Engineer: The target is ribosome-binding factor A from Clostridia: MPKYRRARINDEVARVLADALRNVKDHRIRDQIITITSCDVSGDLRFAKVYFSVYGADHETIKEIKKGLYSAQGFLRHALAEEINLRITPELTFEYDNAMERGAHISELLKKASIPEELESDLEDAEGEESDDDEEQ

The starting design is a 76-residue minibinder: HLTPARQRALRELRRDARILIRLLAYMRRQGNKDKELYRKLLYAFEYAFVFLKGVDPRSARRVRRKMREVRRILAQ

Predicted structure:
């Protein structure tokens, strides 16, 4: 598979899986904010490594999320088969993306800049969106 | 979809994004030239962005604009 064609497939698989995750019923998935950071689909399309990250989760929660993702593999593969016209639908493996965890450490550095007081005094807490309106998606 | 735990996580994500936006504004007002600090800020925006894309597209678009702003600062 040519490098550019594989990159497009990787992006499309990631997009479809990210969308499908919103409909997984497993509480280990439903209770969390999970993102698909990238996918690496093998050249023969038999396997796809799916990298994910989770906002604000500790190590134990990440382990449970991984179990939930494997439990949902059938649902996720079905979504792929419906949305992407590949010759075969790859088996999914899930890897936690620890590169995103380094982003959380940047909060500590921002505290060193001694800015929190001024930030907290800036504004009323106006959340402009009306609410979390349970959209069907 | 919006369990109490997920609602709390979403509120925290939105708050962190607002803090990052305010921090950028503050650094700009102060004339901060520390490129290493701007790089760390960009990484924090990117982190928030990947999560916001799936749950709050409006906030994601705001953060993306700020990412472009920081990238321009870093390119100078």
């Amino acid at each position: 598979m040519p490098k550019y064609r594989r990159a497009r497939i990787n992006d499309e698989v990631a997009r479809v899986l990210a969308d499908a995750l919103r409909n997984v019923k497993d509480h280990r998935i439903r209770d969390q904010i999970i993102t698909i950071t990238s996918c690496d689909v093998s050249g023969d399309l038999r396997f796809a490594k799916v990298y994910f990250s989770v906002y604000g989760a500790d190590h134990e929660t990440i382990k449970e999320i991984k179990k939930g993702l494997y439990s949902a593999q059938g649902f996720l593969r079905h979504a792929l088969a419906e949305e992407i016209n590949l010759r075969i639908t790859p088996e999914l493996t899930f890897e936690y993306d620890n590169a995103m965890e380094r982003g959380a450490h940047i909060s500590e550095l921002l505290k060193k800049a001694s800015i929190p007081e001024e930030l907290e005094s800036d504004l009323e807490d106006a959340e402009g969106e009306e609410s979390d309106d349970d959209e069907e998606q | 979809h919006l369990t109490p735990a997920r609602q709390r996580a979403l509120r925290e994500l939105r708050r962190d994004a607002r803090i990052l936006i305010r921090l950028l504004a503050y650094m700009r007002r102060q004339g901060n030239k520390d490129k290493e600090l701007y790089r760390k800020l960009l990484y924090a925006f990117e982190y928030a962005f990947v999560f916001l894309k799936g749950v709050d597209p409006r906030s994601a678009r705001r953060v993306r604009r700020k990412m472009r702003e920081v990238r321009r600062i870093l390119a100078q």

Where does it sit?

Analyst: The binder's first helix runs past target D31, Q32, I33 and Y55, and on toward L110 and I115. Its second helix lies against target strand residues T35, S53 and V54, and helix residues M100 and G103. All structures and binding effects here are computed rather than measured.

Engineer: Could R6→D/R14→L/D56→N in the binder boost binding?

Analyst: No, it likely reduces binding sharply. Binder R6 rests against target D31 and Q32 and hydrogen-bonds to the Q32 backbone, while R14 and D56 contribute little contact. An aspartate near target D31 might be repelled, but the variant has no reliable predicted placement, and the three changes can't be separated.

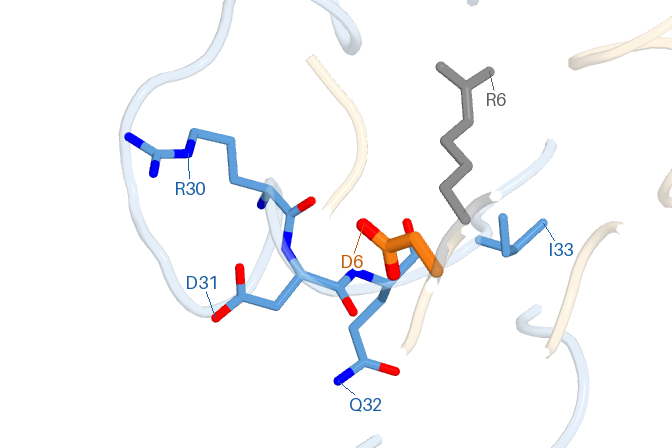
R6→D beside target R30, D31, Q32 and I33, with the old side chain gray, the new one orange and target residues blue. The close-ups each come from a single predicted structure, whose polar contacts are dashed; the text counts only contacts that most of the models share.

Engineer: How does L23→E/Y47→R change affinity?

Analyst: It probably lowers it. Binder L23 meets target L110 and I115, and Y47 meets target Y55 and M100. Both changes put charge against largely nonpolar surfaces, a plausible cost, though the new arrangement is too uncertain to read.

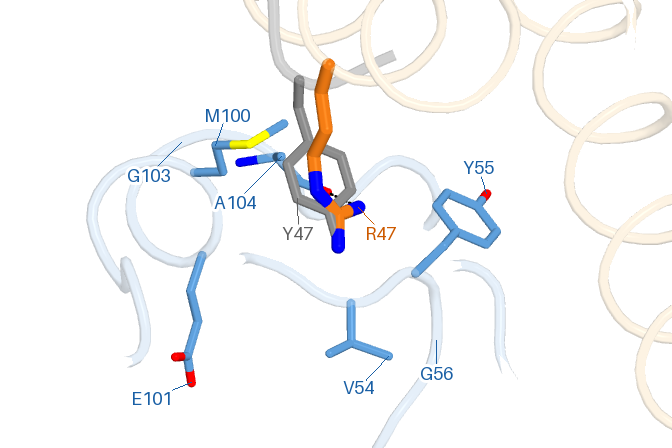
Y47→R with target V54, Y55, G56 and M100.

Engineer: Evaluate L10→K/R14→Y/R15→H against the running best.

Analyst: It probably underperforms the starting design. Of these binder residues, only L10 has a firm contact, with target I33. Lysine may suit that greasy partner less well, but without a dependable structure the cause stays open.

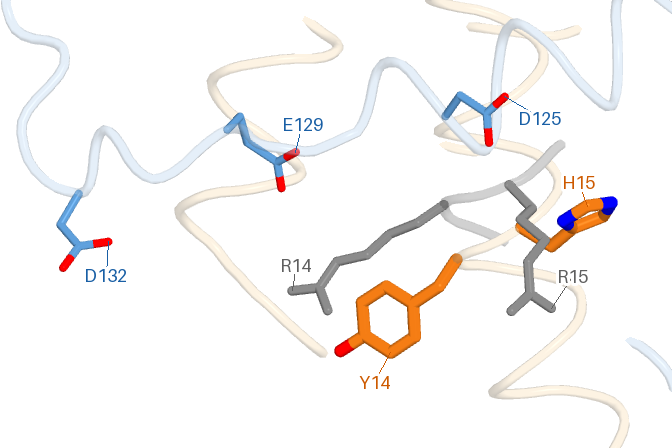
R14→Y and R15→H with target D125, E129 and D132.

Engineer: Is F51→H likely to hurt the interaction?

Analyst: No, it should help a great deal, and it becomes the running best. Like the phenylalanine, histidine sits against target I33, T35, S53, V54 and Y55, but it also hydrogen-bonds to T35 and S53. A flat ring bearing nitrogens seems to suit a site lined with hydroxyls. Binder Y47 also gains hydrogen bonds to the target backbone at V54 and G56, while contacts with target L109, L110 and I115 drop away.

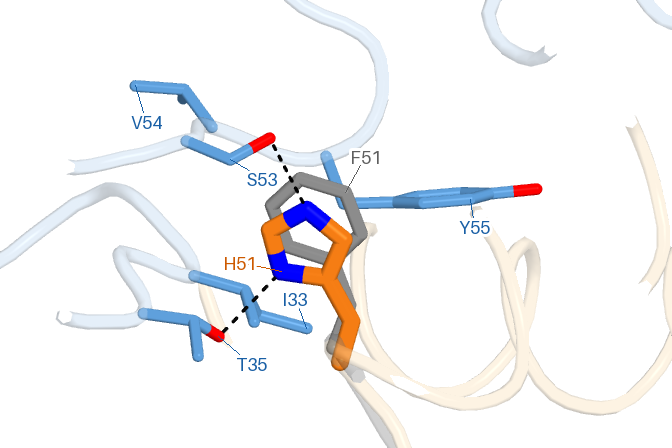
F51→H among target I33, T35, S53, V54 and Y55.

Engineer: What's the likely effect of Y47→V?

Analyst: Likely a large loss in binding. Besides its backbone hydrogen bonds, binder Y47 touches target Y55, M100, G103 and A104. Valine keeps only Y55, and the binder shifts. It presumably lacks the reach to span the target's strand and helix.

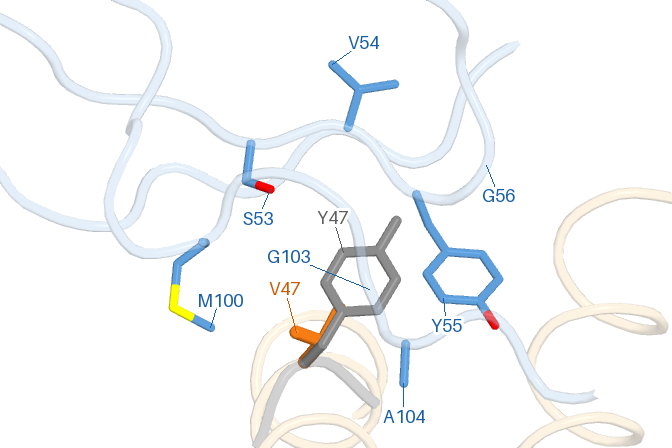
Y47→V with target V54, Y55, G56, M100, G103 and A104.

Engineer: If the running best acquires Y43→A, which way does binding move?

Analyst: Downward, most likely. Binder Y43 leans on target R102, whereas alanine touches G103 instead. Contacts appear elsewhere, including a salt bridge from binder R22 to target E129, but apparently don't make up for the ring against the arginine.

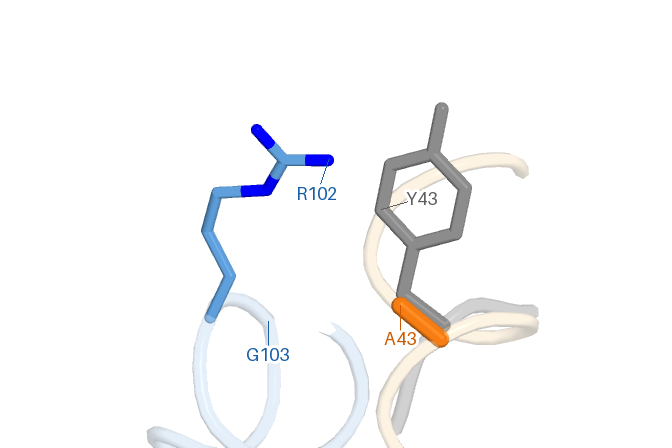
Y43→A beside target R102 and G103.

Engineer: Could Y47→H strengthen binding?

Analyst: No, it likely weakens it. Histidine retains target Y55 and M100 but loses G103, A104 and both backbone hydrogen bonds. The predicted loss is smaller than with valine, suggesting that a ring helps, while tyrosine's length and hydroxyl add more.

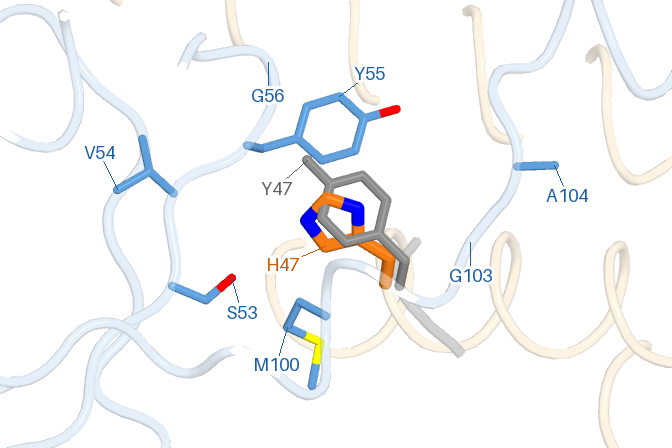
Y47→H with target V54, Y55, G56, M100, G103 and A104.

Engineer: What does R18→I/K40→R/Y43→H do to affinity?

Analyst: It probably lowers it, despite new contacts. Binder I18 reaches target A126, and R40 forms a salt bridge with target E108 while staying near the like-charged K112. Binder H43 hydrogen-bonds to the target backbone at M100 and R102. However, the binder moves and its Y47 loses the bond to target G56, which may outweigh those additions.

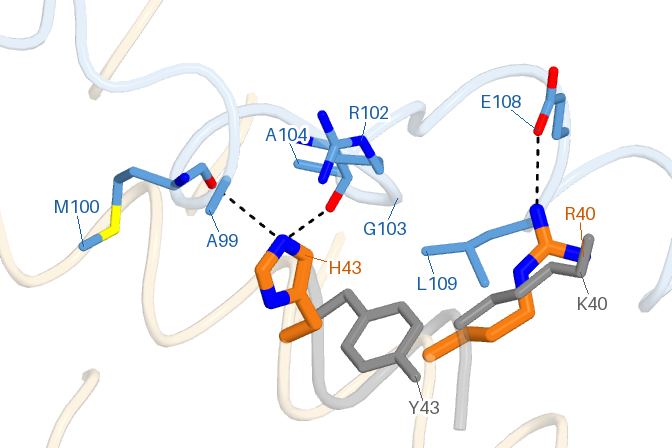
Y43→H and K40→R with target M100, R102, G103, A104 and E108.

Engineer: How does E12→M/Y47→I/R58→K compare with the running best?

Analyst: It probably falls far short. Binder M12 settles against target Y55, and position 58 stays out of contact. Binder I47 touches target Y55 and M100 but can't make tyrosine's hydrogen bonds, and the binder shifts. That echoes the valine result, though this variant doesn't isolate position 47.

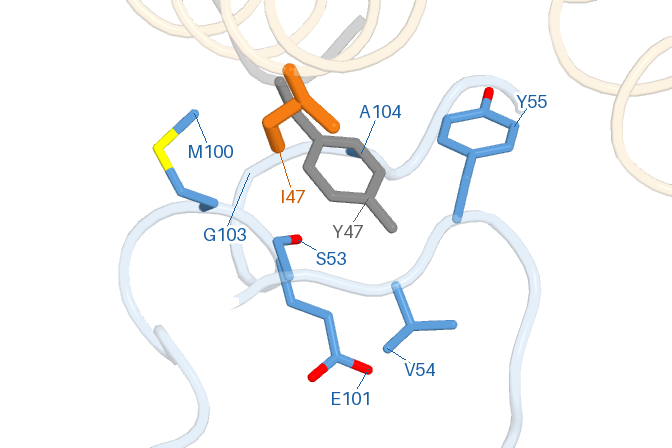
Y47→I with target V54, Y55, M100, G103 and A104.

Engineer: Would R15→L/Y43→K hurt the interaction?

Analyst: Yes, it likely does. Binder L15, replacing an arginine with no stable contact, only grazes target E124. Binder K43 gives up target R102 and just brushes G103. Losing the ring and bringing a positive charge near that arginine could both count against it.

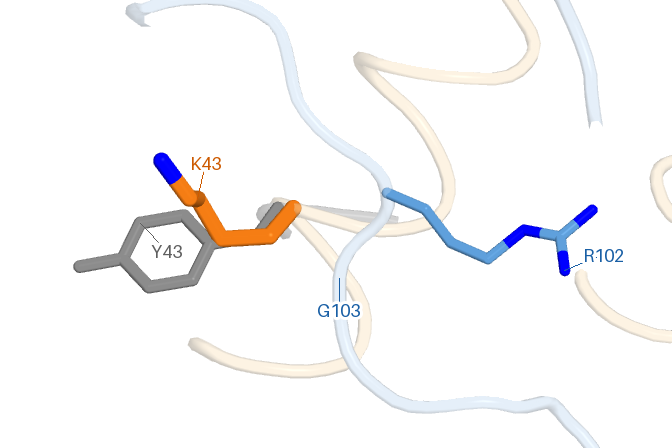
Y43→K beside target R102 and G103.

Engineer: What should we expect from H1→Y/R6→K?

Analyst: Likely no real change in binding. Binder position 1 trades target R22 for R30. Binder K6 keeps target D31 and Q32 and adds I33, so another long side chain seems able to stand in for arginine. The running best still carries F51→H alone.

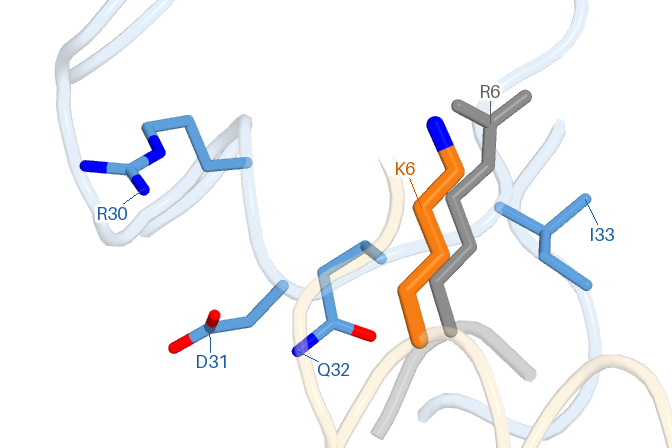
R6→K with target R30, D31, Q32 and I33.

Engineer: Suppose the running best takes R6→N/D16→Y. Where does binding go?

Analyst: Steeply downward, most likely. Binder D16 hydrogen-bonds to target Y55 and touches I106, and a bulky tyrosine might not fit there. Asparagine also shortens the reach from position 6 toward target D31 and Q32. No trustworthy structure emerges to tell these ideas apart.

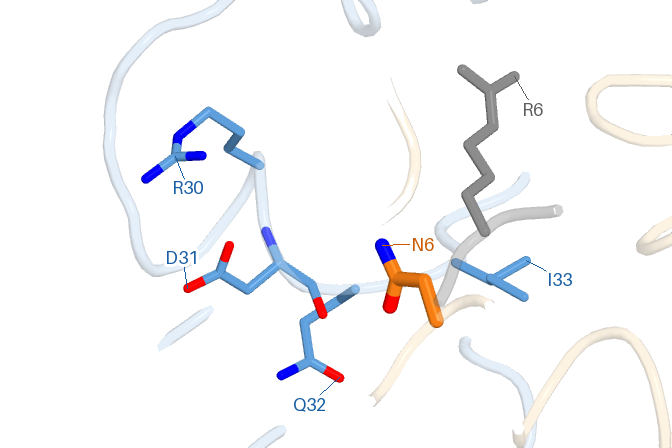
R6→N with target R30, D31, Q32 and I33.

Engineer: Could R15→E/V50→L improve binding?

Analyst: No, it likely reduces it greatly. Binder position 15 has no lasting contact before or after. Binder V50 nestles against target T35 and M100, but leucine loses both as the binder repositions. The spot may be too tight for it, although the charge reversal at 15 could also matter.

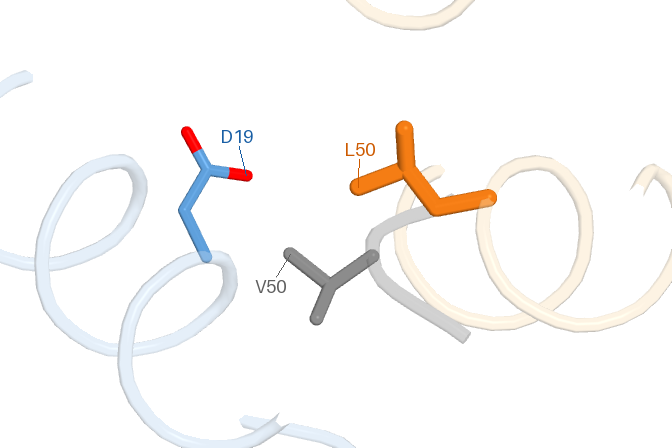
V50→L near target D19, with the old binder laid onto the new pose.

Engineer: How does R6→M affect affinity?

Analyst: It probably leaves it about unchanged, so it isn't kept. Methionine lets go of target D31, keeps Q32 and picks up I33. This single change suggests that binder position 6 doesn't need a positive charge.

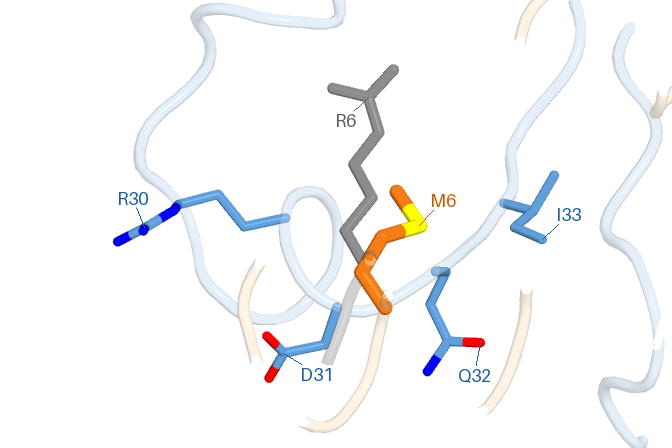
R6→M with target R30, D31, Q32 and I33.

Engineer: Assess D16→E/K40→Q against the running best.

Analyst: It probably outperforms it, and both changes are carried forward. Binder E16 keeps the hydrogen bond to target Y55 and the contact with I106, while the binder backbone at 12 and 13 gains bonds to Y55. Neutral Q40 removes a positive charge close to target K112. Either glutamate's extra reach or reduced repulsion could be responsible.

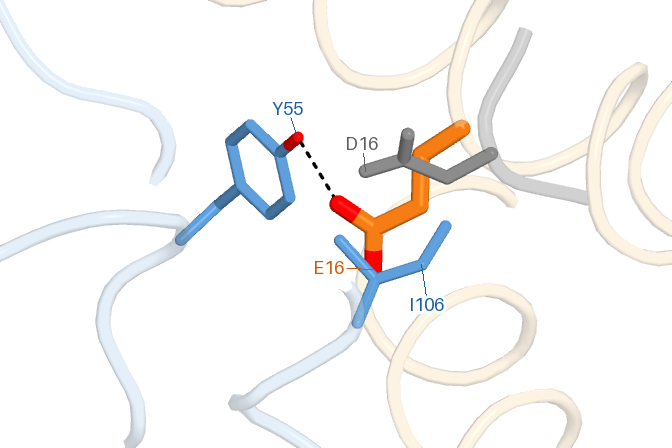
D16→E beside target Y55 and I106.

Engineer: Is R6→L/L10→H/I19→K likely to harm the interaction?

Analyst: No, it should help, and this variant becomes the running best. Binder L6 gives up a hydrogen bond to the target Q32 backbone but covers D31, Q32 and I33. Binder H10 rests on target I33, which L10 now hardly reaches, and position 19 moves from target I106 and L110 to I115. The binder shifts, and its E16 gains a hydrogen bond to target S107. Better coverage of I33 may contribute, but no single change can take the credit.

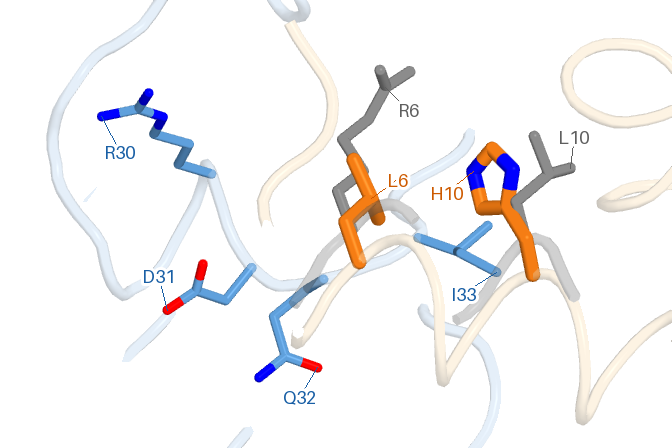
R6→L and L10→H with target R30, D31, Q32 and I33.

Engineer: What's the likely effect of A5→K/R61→N/R62→Y?

Analyst: Likely little change in binding, so the running best stands. Binder K5 touches target D31 just as alanine does. The two arginines in the binder's third helix only skim target E127, D132 and E135, and losing those faint contacts appears to cost little.

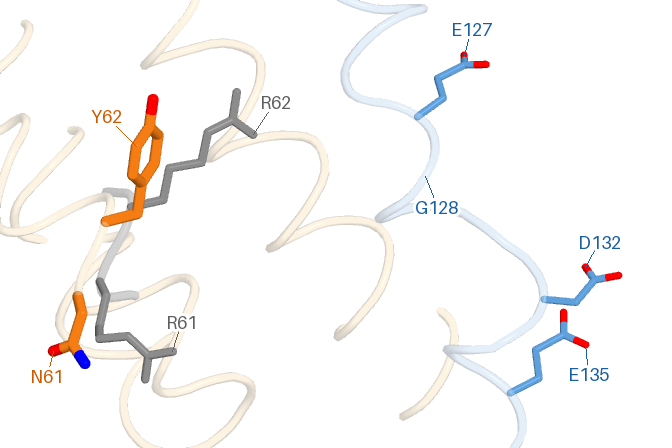
R61→N and R62→Y with target E127, D132 and E135.

Engineer: If the running best gains L23→M, which direction does binding move?

Analyst: Probably nowhere, and the leucine stays. Methionine makes fuller contact with target L110, but exchanging one nonpolar side chain for another at this edge seems to matter little.

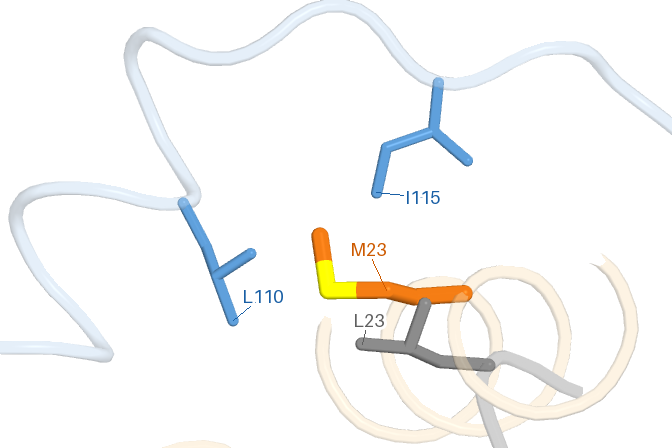
L23→M beside target L110 and I115.

Engineer: Could L6→Q/E16→D/H51→F boost binding?

Analyst: No, it likely cuts binding sharply. Binder Q6 hydrogen-bonds to the target R30 backbone but leaves Q32 and I33. Binder D16 keeps its bond to target Y55 and loses S107. Binder F51 fills the same site as histidine without the bonds to target T35, S53 and the Y55 backbone, and the binder shifts. This fits the earlier predicted gain from F51→H, though all three changes may contribute.

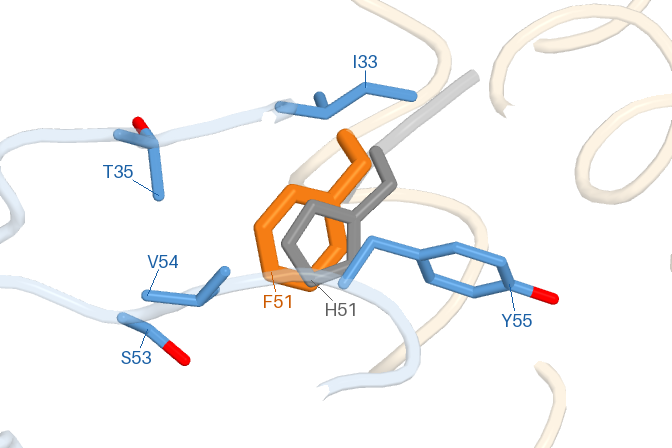
H51→F among target I33, T35, S53, V54 and Y55.

Engineer: Which design comes out best overall?

Analyst: The one carrying R6→L/L10→H/D16→E/I19→K/K40→Q/F51→H. It has a confidently modelled interface and is predicted to bind far better than the start: HLTPALQRAHRELRREARKLIRLLAYMRRQGNKDKELYRQLLYAFEYAFVHLKGVDPRSARRVRRKMREVRRILAQ

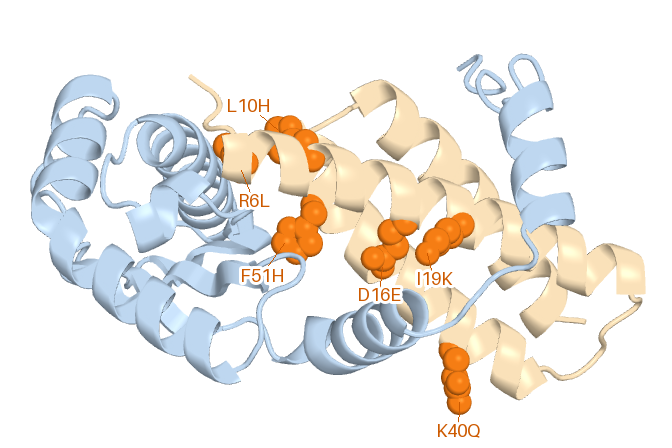
The final complex, with the target pale blue, the binder pale orange and side chains that differ from the start as orange spheres.

Engineer: So what does this target want from a binder?

Analyst: The predictions favor a core of rings that also make hydrogen bonds. The clearest cases are histidine at binder 51, bonding to target T35 and S53, and tyrosine at 47, which reaches the target V54 and G56 backbone while lying against Y55 and the M100 helix. Tyrosine is also preferred at 43, against target R102.

With less certainty, since these were changed in groups, they favor a compact valine at binder 50, glutamate at 16 to link target Y55 and S107, and a neutral residue at 40. Binder L6, H10 and L13 cover target I33, and position 6 also tolerates arginine, lysine or methionine. Binder 5, 61 and 62 appear forgiving.

The predictions argue against shortening binder 43 or 47, or returning 51 to phenylalanine. Extra bulk at 16 or 50, and aspartate, asparagine or glutamine at 6, appear only in variants predicted to bind far worse. New peripheral contacts don't seem to compensate for losing hydrogen bonds around target Y55.